The surface covered by the binder is one face of a small β-rich protein, where exposed strand edges meet two loops. It offers a greasy strip of valine and isoleucine, a stretch of proline, serine and glycine beside it, a pair of glutamates at one side, and a lysine-bearing tail segment at the other. The target is a cupin domain-containing protein from Endozoicomonas, and the binder is a nanobody, a single antibody domain that grips mainly through three loops, CDR1, CDR2 and CDR3.

Target sequence: MNDIQAEELLLTSTSWDGSLLPEYGSGQPEVEVVKIVVPPSGQVSLHTHPVINAGIILSGELVFQSEDGRKEVHLLEGEAYADVVNQWHKGFNPGHRPTVILIFHAGLKGKPLAIKQS

Starting nanobody sequence: EVQLVESGGGLVQPGGSLRLSCAASGSSYTFIIMAWYRQAPGKGRELVAGISLGGSAYYADSVKGRFTISRDNAKNTLYLQMNSLRPEDTAVYYCAFDLLVYLPGEPSDYWGQGTLVTVSS

Residues are numbered sequentially along each chain as shown. Structures and outcomes alike come from computer modelling; none has been measured, so every effect described here is plausible but untested.

In the starting model, CDR3 does most of the work. The binder's Leu100, Val101, Tyr102, Leu103 and Pro104 lie along the target from His47 and Val44 to Val38, Pro39 and Ser41, with backbone hydrogen bonds to Ser45 and Gln43. The binder's Asp98 and Ser108 both engage the target's Lys116. From CDR2, Ser56 hydrogen-bonds to Glu30 and Tyr58 packs against Pro112; from CDR1, Ile33 rests on Ala114. This is the first incumbent, and a design replaces it only by scoring above it.

The first design carries two mutations, tyrosine 58 to leucine in CDR2 and leucine 100 to phenylalanine in CDR3. Tyr58 packs on the target's Pro112, while Leu100 sits against Val44 and His47 and bonds through its backbone to Ser45. The pair is expected to hurt badly, and the incumbent stays. The model gives no reliable placement for either new side chain, so there are no new contacts to read. One possibility is that phenylalanine is too bulky for leucine's place, but with two changes made together the loss cannot be assigned to either.

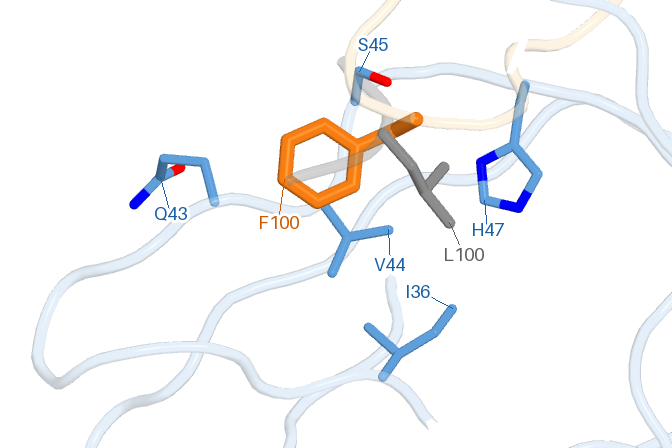
Leucine 100 to phenylalanine, with the variant laid onto the earlier design's pose: old side chain gray, new one orange, and target residues, including Val44, Ser45 and His47, blue. Each close-up shows one of several predicted models, with close polar atoms joined by dashes; a bond that most other predictions lack is treated as absent in the text.

Next comes a single mutation in CDR3, leucine 103 to isoleucine. Leu103 packs on the target's Pro39. The calculation strongly disfavors the swap, and the incumbent is kept. Isoleucine is just as greasy and the same size, so lost hydrophobicity cannot be the reason; the difference lies in where the side chain branches. That shape may fit poorly beside the proline, though the variant has no trustworthy pose with which to check.

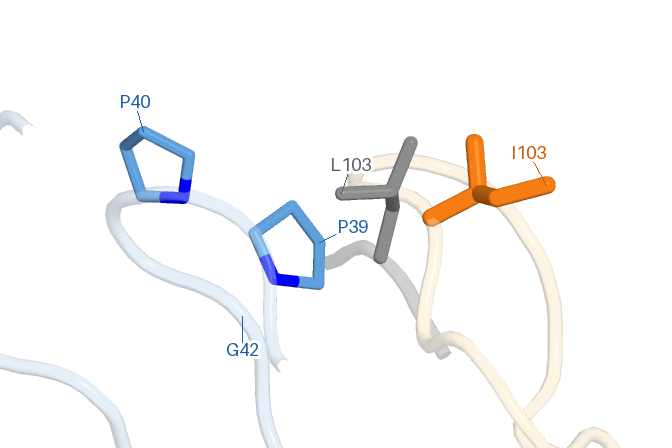
Close-up of leucine 103 to isoleucine, with the target's Pro39, Pro40 and Gly42.

The following design changes valine 101 to phenylalanine, at the middle of CDR3. Valine here touches only the target's Val38. Predicted affinity rises, and this design becomes the incumbent. Phe101 reaches Ile36, Val38 and Val44 together, and the binder's Ser56 gains a contact with Leu113. There is a cost elsewhere: Leu100 leaves Val44, and Ser108 loses its backbone hydrogen bond to Lys116. The likely reason for the net gain is size, since a large aromatic ring covers more of the greasy strip than a small valine can.

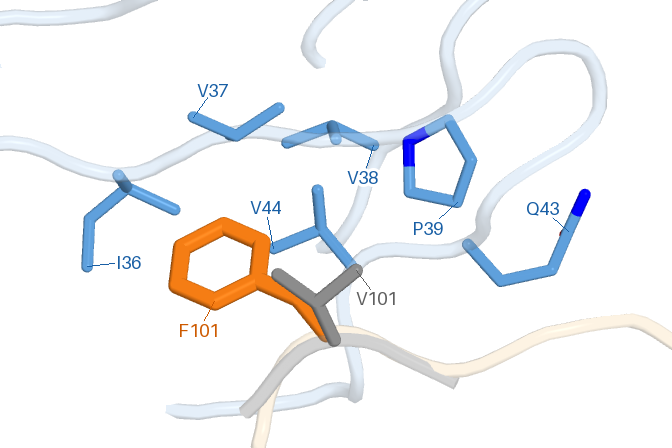
Close-up of valine 101 to phenylalanine, with target residues including Ile36, Val38 and Val44.

Two mutations arrive together in the next design: tyrosine 29 to serine in CDR1 and glycine 54 to leucine in CDR2. Tyr29 has no lasting contact with the target, and Gly54, lacking a side chain, only grazes Glu32. The pair scores above the incumbent and takes its place. Ser29 still touches nothing, while Leu54 now packs along Glu32, and the backbone bond from the binder's Ser108 to Lys116 returns. The new contact at position 54 is a reasonable source of the gain, presumably through the carbon part of the glutamate side chain, but the two changes are not separated.

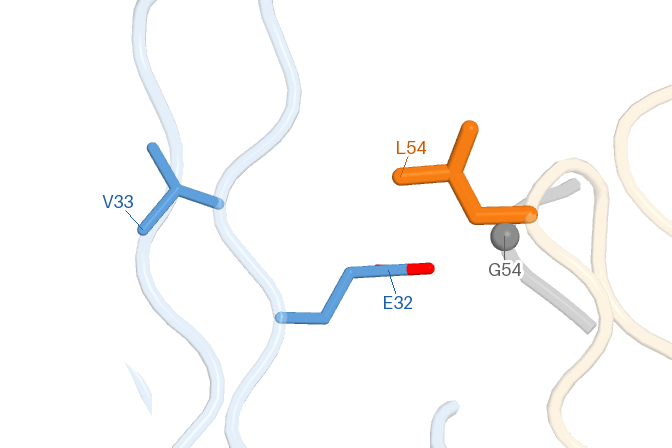
Close-up of glycine 54 to leucine, with the target's Glu32 and Val33.

Another pair follows, serine 28 to threonine in CDR1 and aspartate 98 to leucine at the start of CDR3. Ser28 makes no steady contact. Asp98 forms a salt bridge with the target's Lys116 and packs against it. Despite giving up that salt bridge, the design is predicted to strengthen binding, and it is the new incumbent. Leu98 still packs on Lys116, Leu99 gains backbone hydrogen bonds to Ser45 and Lys116, and Leu100 comes to rest on Lys116 as well. Lysine has a long carbon chain beneath its charge, and leucine probably suits that part of it. Thr28 touches nothing, though its share in the result is untested.

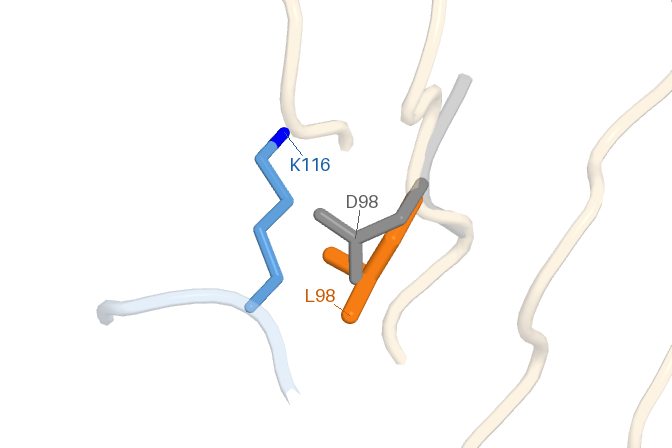
Close-up of aspartate 98 to leucine, with the target's Lys116.

The next design combines leucine 54 to tyrosine in CDR2 with leucine 99 to aspartate in CDR3. Leu54 packs on the target's Glu32; Leu99 bonds to Ser45 and Lys116 through its backbone. Predicted affinity falls a long way, so the incumbent holds. Tyr54 has no steady contact, whereas Asp99 keeps both backbone bonds. The lost packing on Glu32 may account for some of the drop, but the contacts do not show what aspartate does at position 99, and the two effects stay tangled.

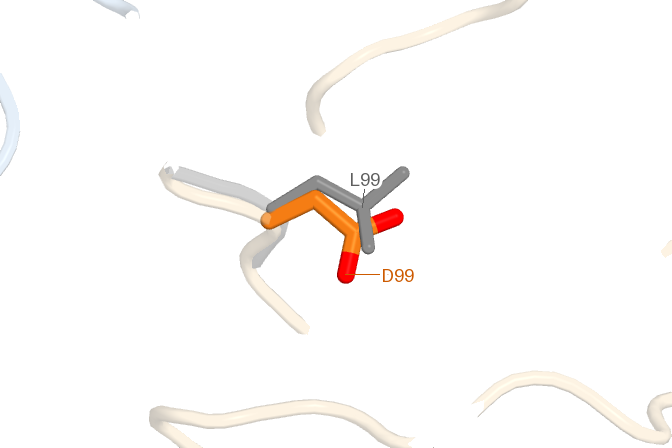
Close-up of leucine 99 to aspartate, with no target residue near enough to be drawn.

Serine 56 to threonine in CDR2 and leucine 100 to tyrosine in CDR3 are tried together next. Ser56 hydrogen-bonds to the target's Glu30. Leu100 holds Ser45 through its backbone and packs on His47 and Lys116. This design scores far below the incumbent, which remains in place. Neither new residue has a dependable position in the model. Tyrosine is larger and more polar than leucine and could disturb a close-packed spot, but threonine might equally be at fault.

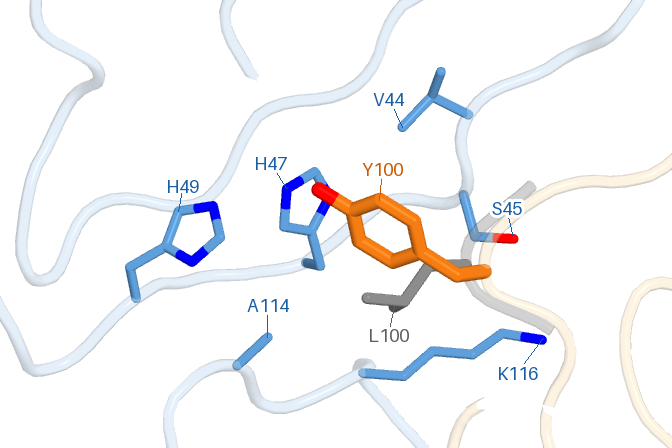
Close-up of leucine 100 to tyrosine, with target residues including Ser45, His47 and Lys116.

A further double mutation takes serine 52 to aspartate in CDR2 and tyrosine 102 to phenylalanine in CDR3. Ser52 lies at the edge of contact with the target's Glu32 and Leu113. Tyr102 packs on Gln43 and Ser45 and pairs with Gln43 backbone to backbone. The combination is predicted to weaken binding severely, and the incumbent is unchanged. No confident arrangement emerges for either residue. An aspartate close to Glu32 would set two negative charges near each other, which is one plausible cause; whether losing tyrosine's hydroxyl also matters is left open.

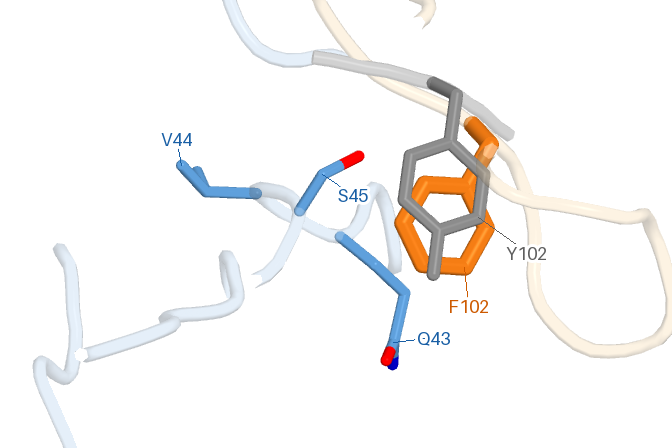
Close-up of tyrosine 102 to phenylalanine, with the target's Gln43, Val44 and Ser45.

Now a single mutation late in CDR3, serine 108 to proline. Ser108 grips the target's Lys116 twice, with one hydrogen bond from its side chain and one from its backbone. The change is expected to hurt, and the incumbent stands. Pro108 keeps the backbone bond but not the side-chain one, and the binder's Pro104 also loses its contact with Gln43. The simplest explanation is polarity: proline has no hydroxyl to offer the lysine.

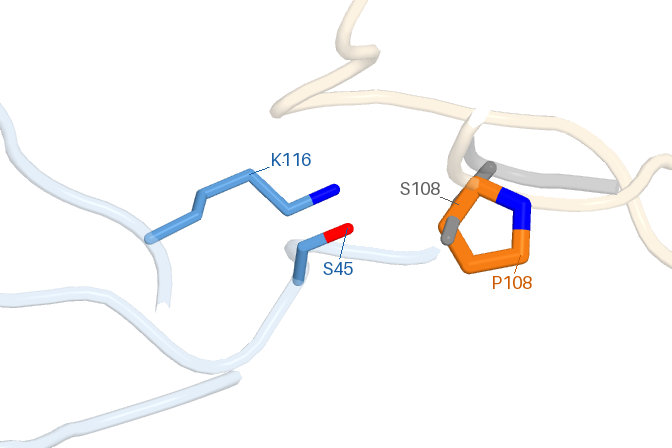
Close-up of serine 108 to proline, with the target's Ser45 and Lys116.

Position 101 comes up again with phenylalanine 101 to methionine. The ring packs on the target's Ile36, Val38 and Val44. Methionine is disfavored by the calculation, so phenylalanine is retained. Met101 still touches Ile36 and Val44 but lets go of Val38, and Leu54 in CDR2 loses its packing on Glu32. Methionine is greasy too, so the shortfall probably reflects the missing breadth of an aromatic ring.

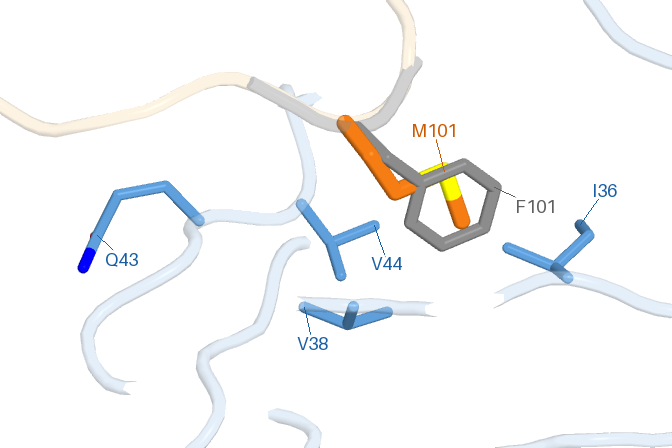
Close-up of phenylalanine 101 to methionine, with the target's Ile36, Val38, Gln43 and Val44.

The next design makes two changes in CDR3, leucine 98 to aspartate and phenylalanine 101 to tyrosine. Leu98 packs on the target's Lys116, and Phe101 covers Ile36, Val38 and Val44. Together they score far below the incumbent, which is kept. Neither Asp98 nor Tyr101 holds a steady contact, and the neighbors suffer too: Leu99 loses its backbone bonds to Ser45 and Lys116, and Leu100 comes off Lys116. The whole loop seems to lose its seat. Aspartate at 98 gives up leucine's greasy surface, a likely contributor, but this design alone cannot say which mutation matters.

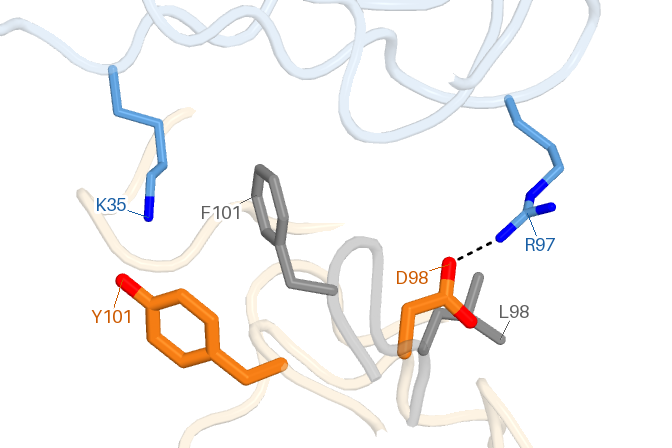
Phenylalanine 101 to tyrosine and leucine 98 to aspartate, with the old binder laid onto the new pose and the target's Lys35 and Arg97 drawn.

Phenylalanine 101 to tyrosine is then made by itself, against the same three target residues, Ile36, Val38 and Val44. Predicted affinity is essentially level with the incumbent's, and the incumbent stays. Tyr101 packs on all three residues just as phenylalanine does, so the added hydroxyl appears to be tolerated. This casts light on the preceding pair: since tyrosine alone is nearly neutral, most of that large loss probably comes from aspartate 98, or from the two acting together.

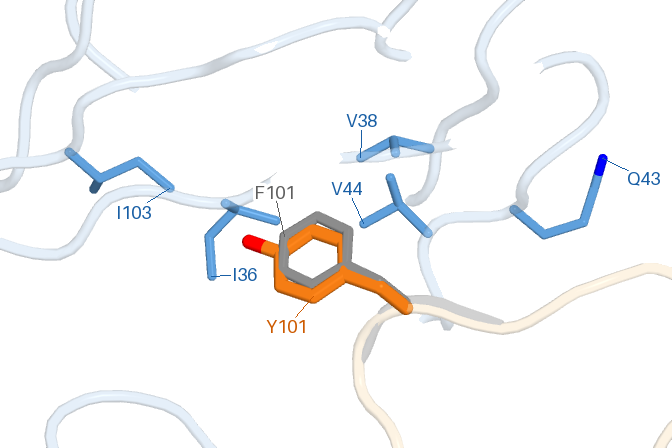
Close-up of phenylalanine 101 to tyrosine, with target residues including Ile36, Val38 and Val44.

The same position is also given a charge, phenylalanine 101 to arginine. Again the residue being replaced is the one that covers Ile36, Val38 and Val44. The design is predicted to bind far more weakly, and the incumbent is not displaced. Arg101 has no reliable pose. A positive charge has nothing to pair with among these greasy side chains, which is probably why it fares so poorly.

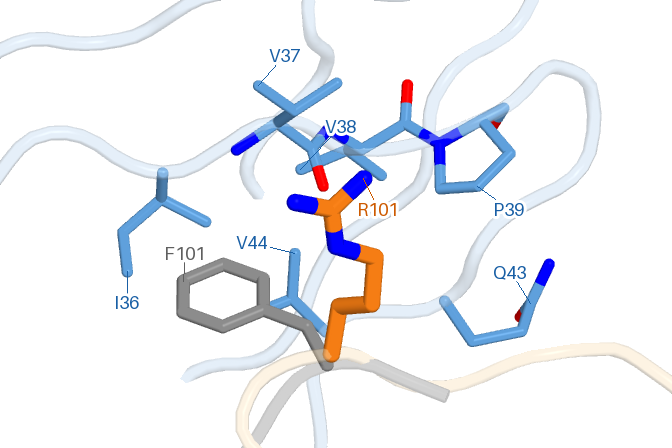
Phenylalanine 101 to arginine, with the variant laid onto the earlier design's pose and target residues including Ile36, Val38 and Val44.

Proline 104 to isoleucine is next, toward the far end of the CDR3 contact. Pro104 packs on the target's Ser41 and Gln43. The mutation is expected to weaken binding, and the incumbent remains. Yet the contacts look richer: Ile104 stays on Gln43 and pairs with Ser41 through the backbone, while the binder's Phe31, in CDR1, reaches Val34 and Ile36. The contacts do not explain the lower score, and they are a reminder that a longer list of them is no guarantee of a better design.

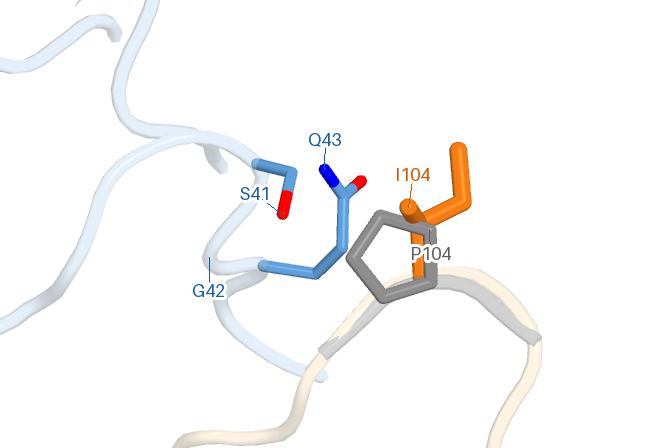
Close-up of proline 104 to isoleucine, with the target's Ser41, Gly42 and Gln43.

Leucine 98 to alanine trims the side chain that packs on the target's Lys116. It scores far below the incumbent, which carries on. Ala98 still touches the lysine, but the surroundings loosen: Leu99 and Ser108 lose their backbone bonds to Lys116, and Leu100 no longer packs there. Alanine is probably too small to fill the space beside the lysine chain.

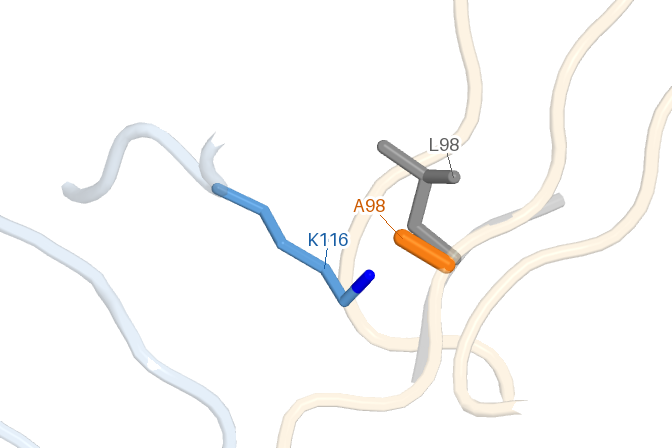
Close-up of leucine 98 to alanine, with the target's Lys116.

Leucine 98 to glutamate puts a negative charge at the same spot, facing the same Lys116. On charge alone this might look attractive. The calculation disfavors it heavily, however, and leucine is kept. Glutamate finds no dependable placement. As with the aspartate design, the probable reason is that a charged group replaces greasy surface, and attraction to the lysine does not make up for it.

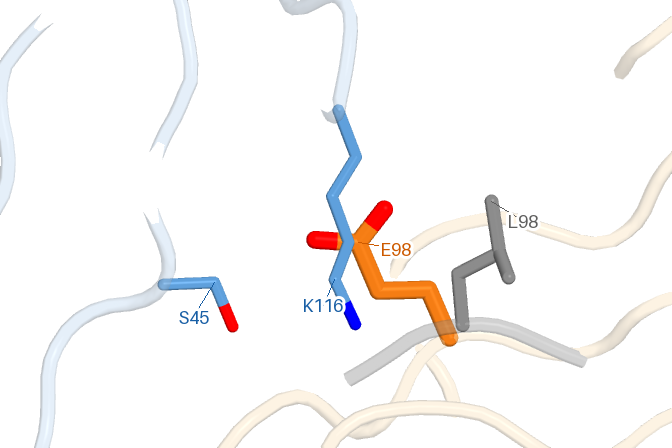
Leucine 98 to glutamate, with the variant laid onto the earlier design's pose and the target's Ser45 and Lys116.

In CDR2, tyrosine 58 to arginine replaces the ring that packs on the target's Pro112. A large fall in predicted affinity follows, and the incumbent is untouched. The model cannot place Arg58 with any confidence. Arginine is long enough to reach, but it lacks the flat aromatic face that suits a proline, and it brings a positive charge near Lys111.

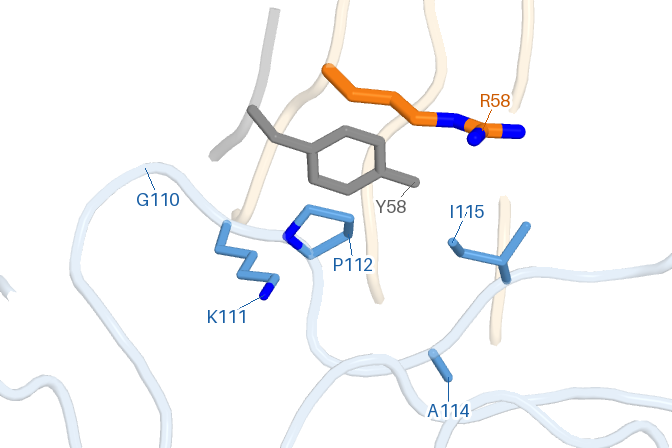
Close-up of tyrosine 58 to arginine, with target residues including Lys111, Pro112 and Ala114.

Tyrosine 58 to leucine, seen earlier as half of a pair, is now made alone. It too is predicted to weaken binding greatly, and the incumbent stays. Leu58 does pack on Pro112, but contacts further away disappear: Ile33 from Ala114, Leu98 from Lys116, and the backbone bond from Leu99 to Lys116. A greasy side chain is evidently not enough, and the aromatic ring seems to be what counts. The result could by itself account for the earlier pair's failure, which leaves phenylalanine 100 unjudged.

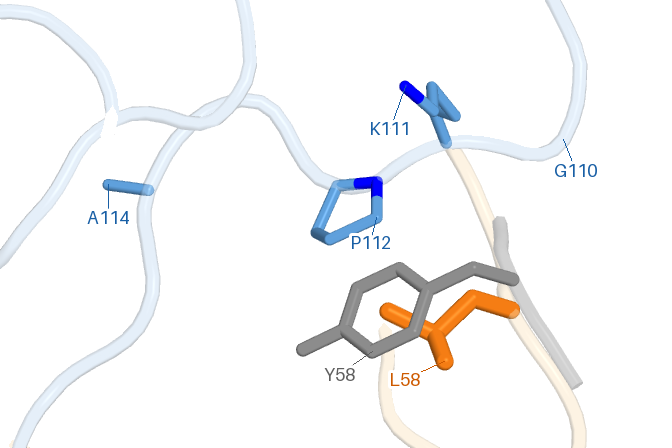
Close-up of tyrosine 58 to leucine, with the target's Gly110, Lys111, Pro112 and Ala114.

Leucine 54 to tyrosine likewise returns without its former partner. Leu54 packs on the target's Glu32. The design scores below the incumbent, plainly though not drastically, and does not replace it. Tyr54 only skims Glu32, so the loss of that packing is the likely reason. Because the earlier pair with aspartate 99 fell much further, the aspartate probably did harm of its own, although it is never tested alone.

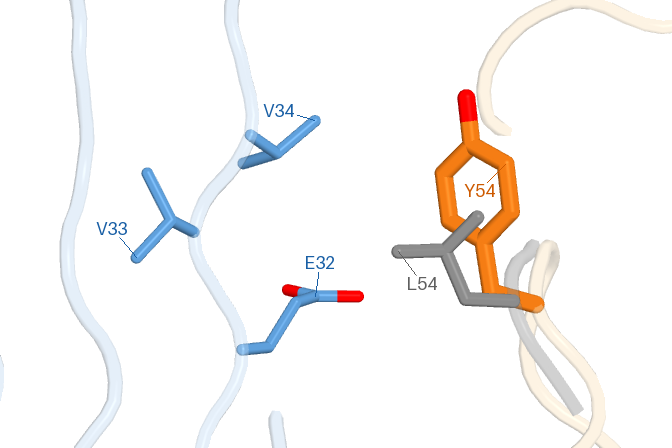
Close-up of leucine 54 to tyrosine, with the target's Glu32, Val33 and Val34.

The best design overall is therefore the incumbent set by the change of aspartate 98 to leucine together with serine 28 to threonine. It carries five mutations from the start, Thr28, Ser29, Leu54, Leu98 and Phe101, and is predicted to bind far better than the starting nanobody, with moderate confidence in its modelled interface. In that model, the binder's Asp109 also forms a salt bridge with the target's Lys116.

Best nanobody sequence: EVQLVESGGGLVQPGGSLRLSCAASGSTSTFIIMAWYRQAPGKGRELVAGISLLGSAYYADSVKGRFTISRDNAKNTLYLQMNSLRPEDTAVYYCAFLLLFYLPGEPSDYWGQGTLVTVSS

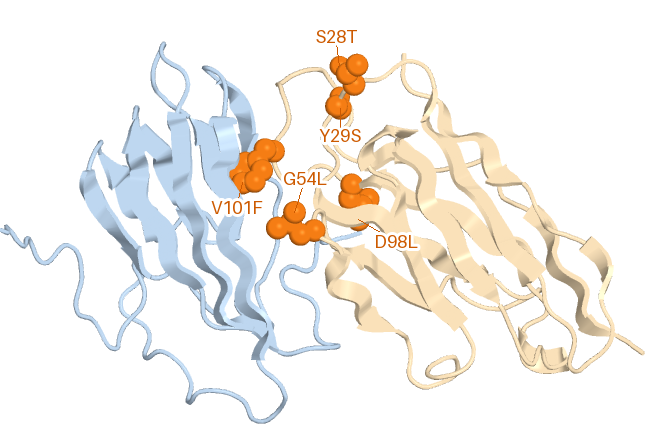
The whole final complex, target pale blue and binder pale orange, with the side chains that differ from the start shown as orange spheres.

What this target wants, as far as the predictions go, is a CDR3 that lies along its strands with a broad aromatic at the center. At position 101, facing Ile36, Val38 and Val44, phenylalanine and tyrosine are favored about equally; valine and methionine do less well, and arginine is best avoided. Position 98, beside Lys116, favors leucine. Alanine appears too small, and glutamate fares badly despite its opposite charge. Aspartate was part of the weaker starting design and of a failed pair, so the case against it is strong but not isolated.

Around these two, the predictions favor keeping what is already there: leucine at 103 against Pro39, proline at 104 beside Ser41 and Gln43, and serine at 108, whose hydroxyl serves Lys116. In CDR2, tyrosine at 58 matters greatly against Pro112, where neither leucine nor arginine can stand in for it. Leucine at 54 is preferred to tyrosine along Glu32, and probably to glycine, though that gain came with a second change.

Some positions remain uncertain. Aromatics at 100, threonine at 56, aspartate at 52 or 99, and phenylalanine at 102 appear only in designs that fell sharply, always with a partner, so caution is wiser than a firm rule. The broader lesson is to match greasy surface with greasy surface, including the carbon chain of a lysine, and to be wary of placing charge there merely because an opposite charge lies near.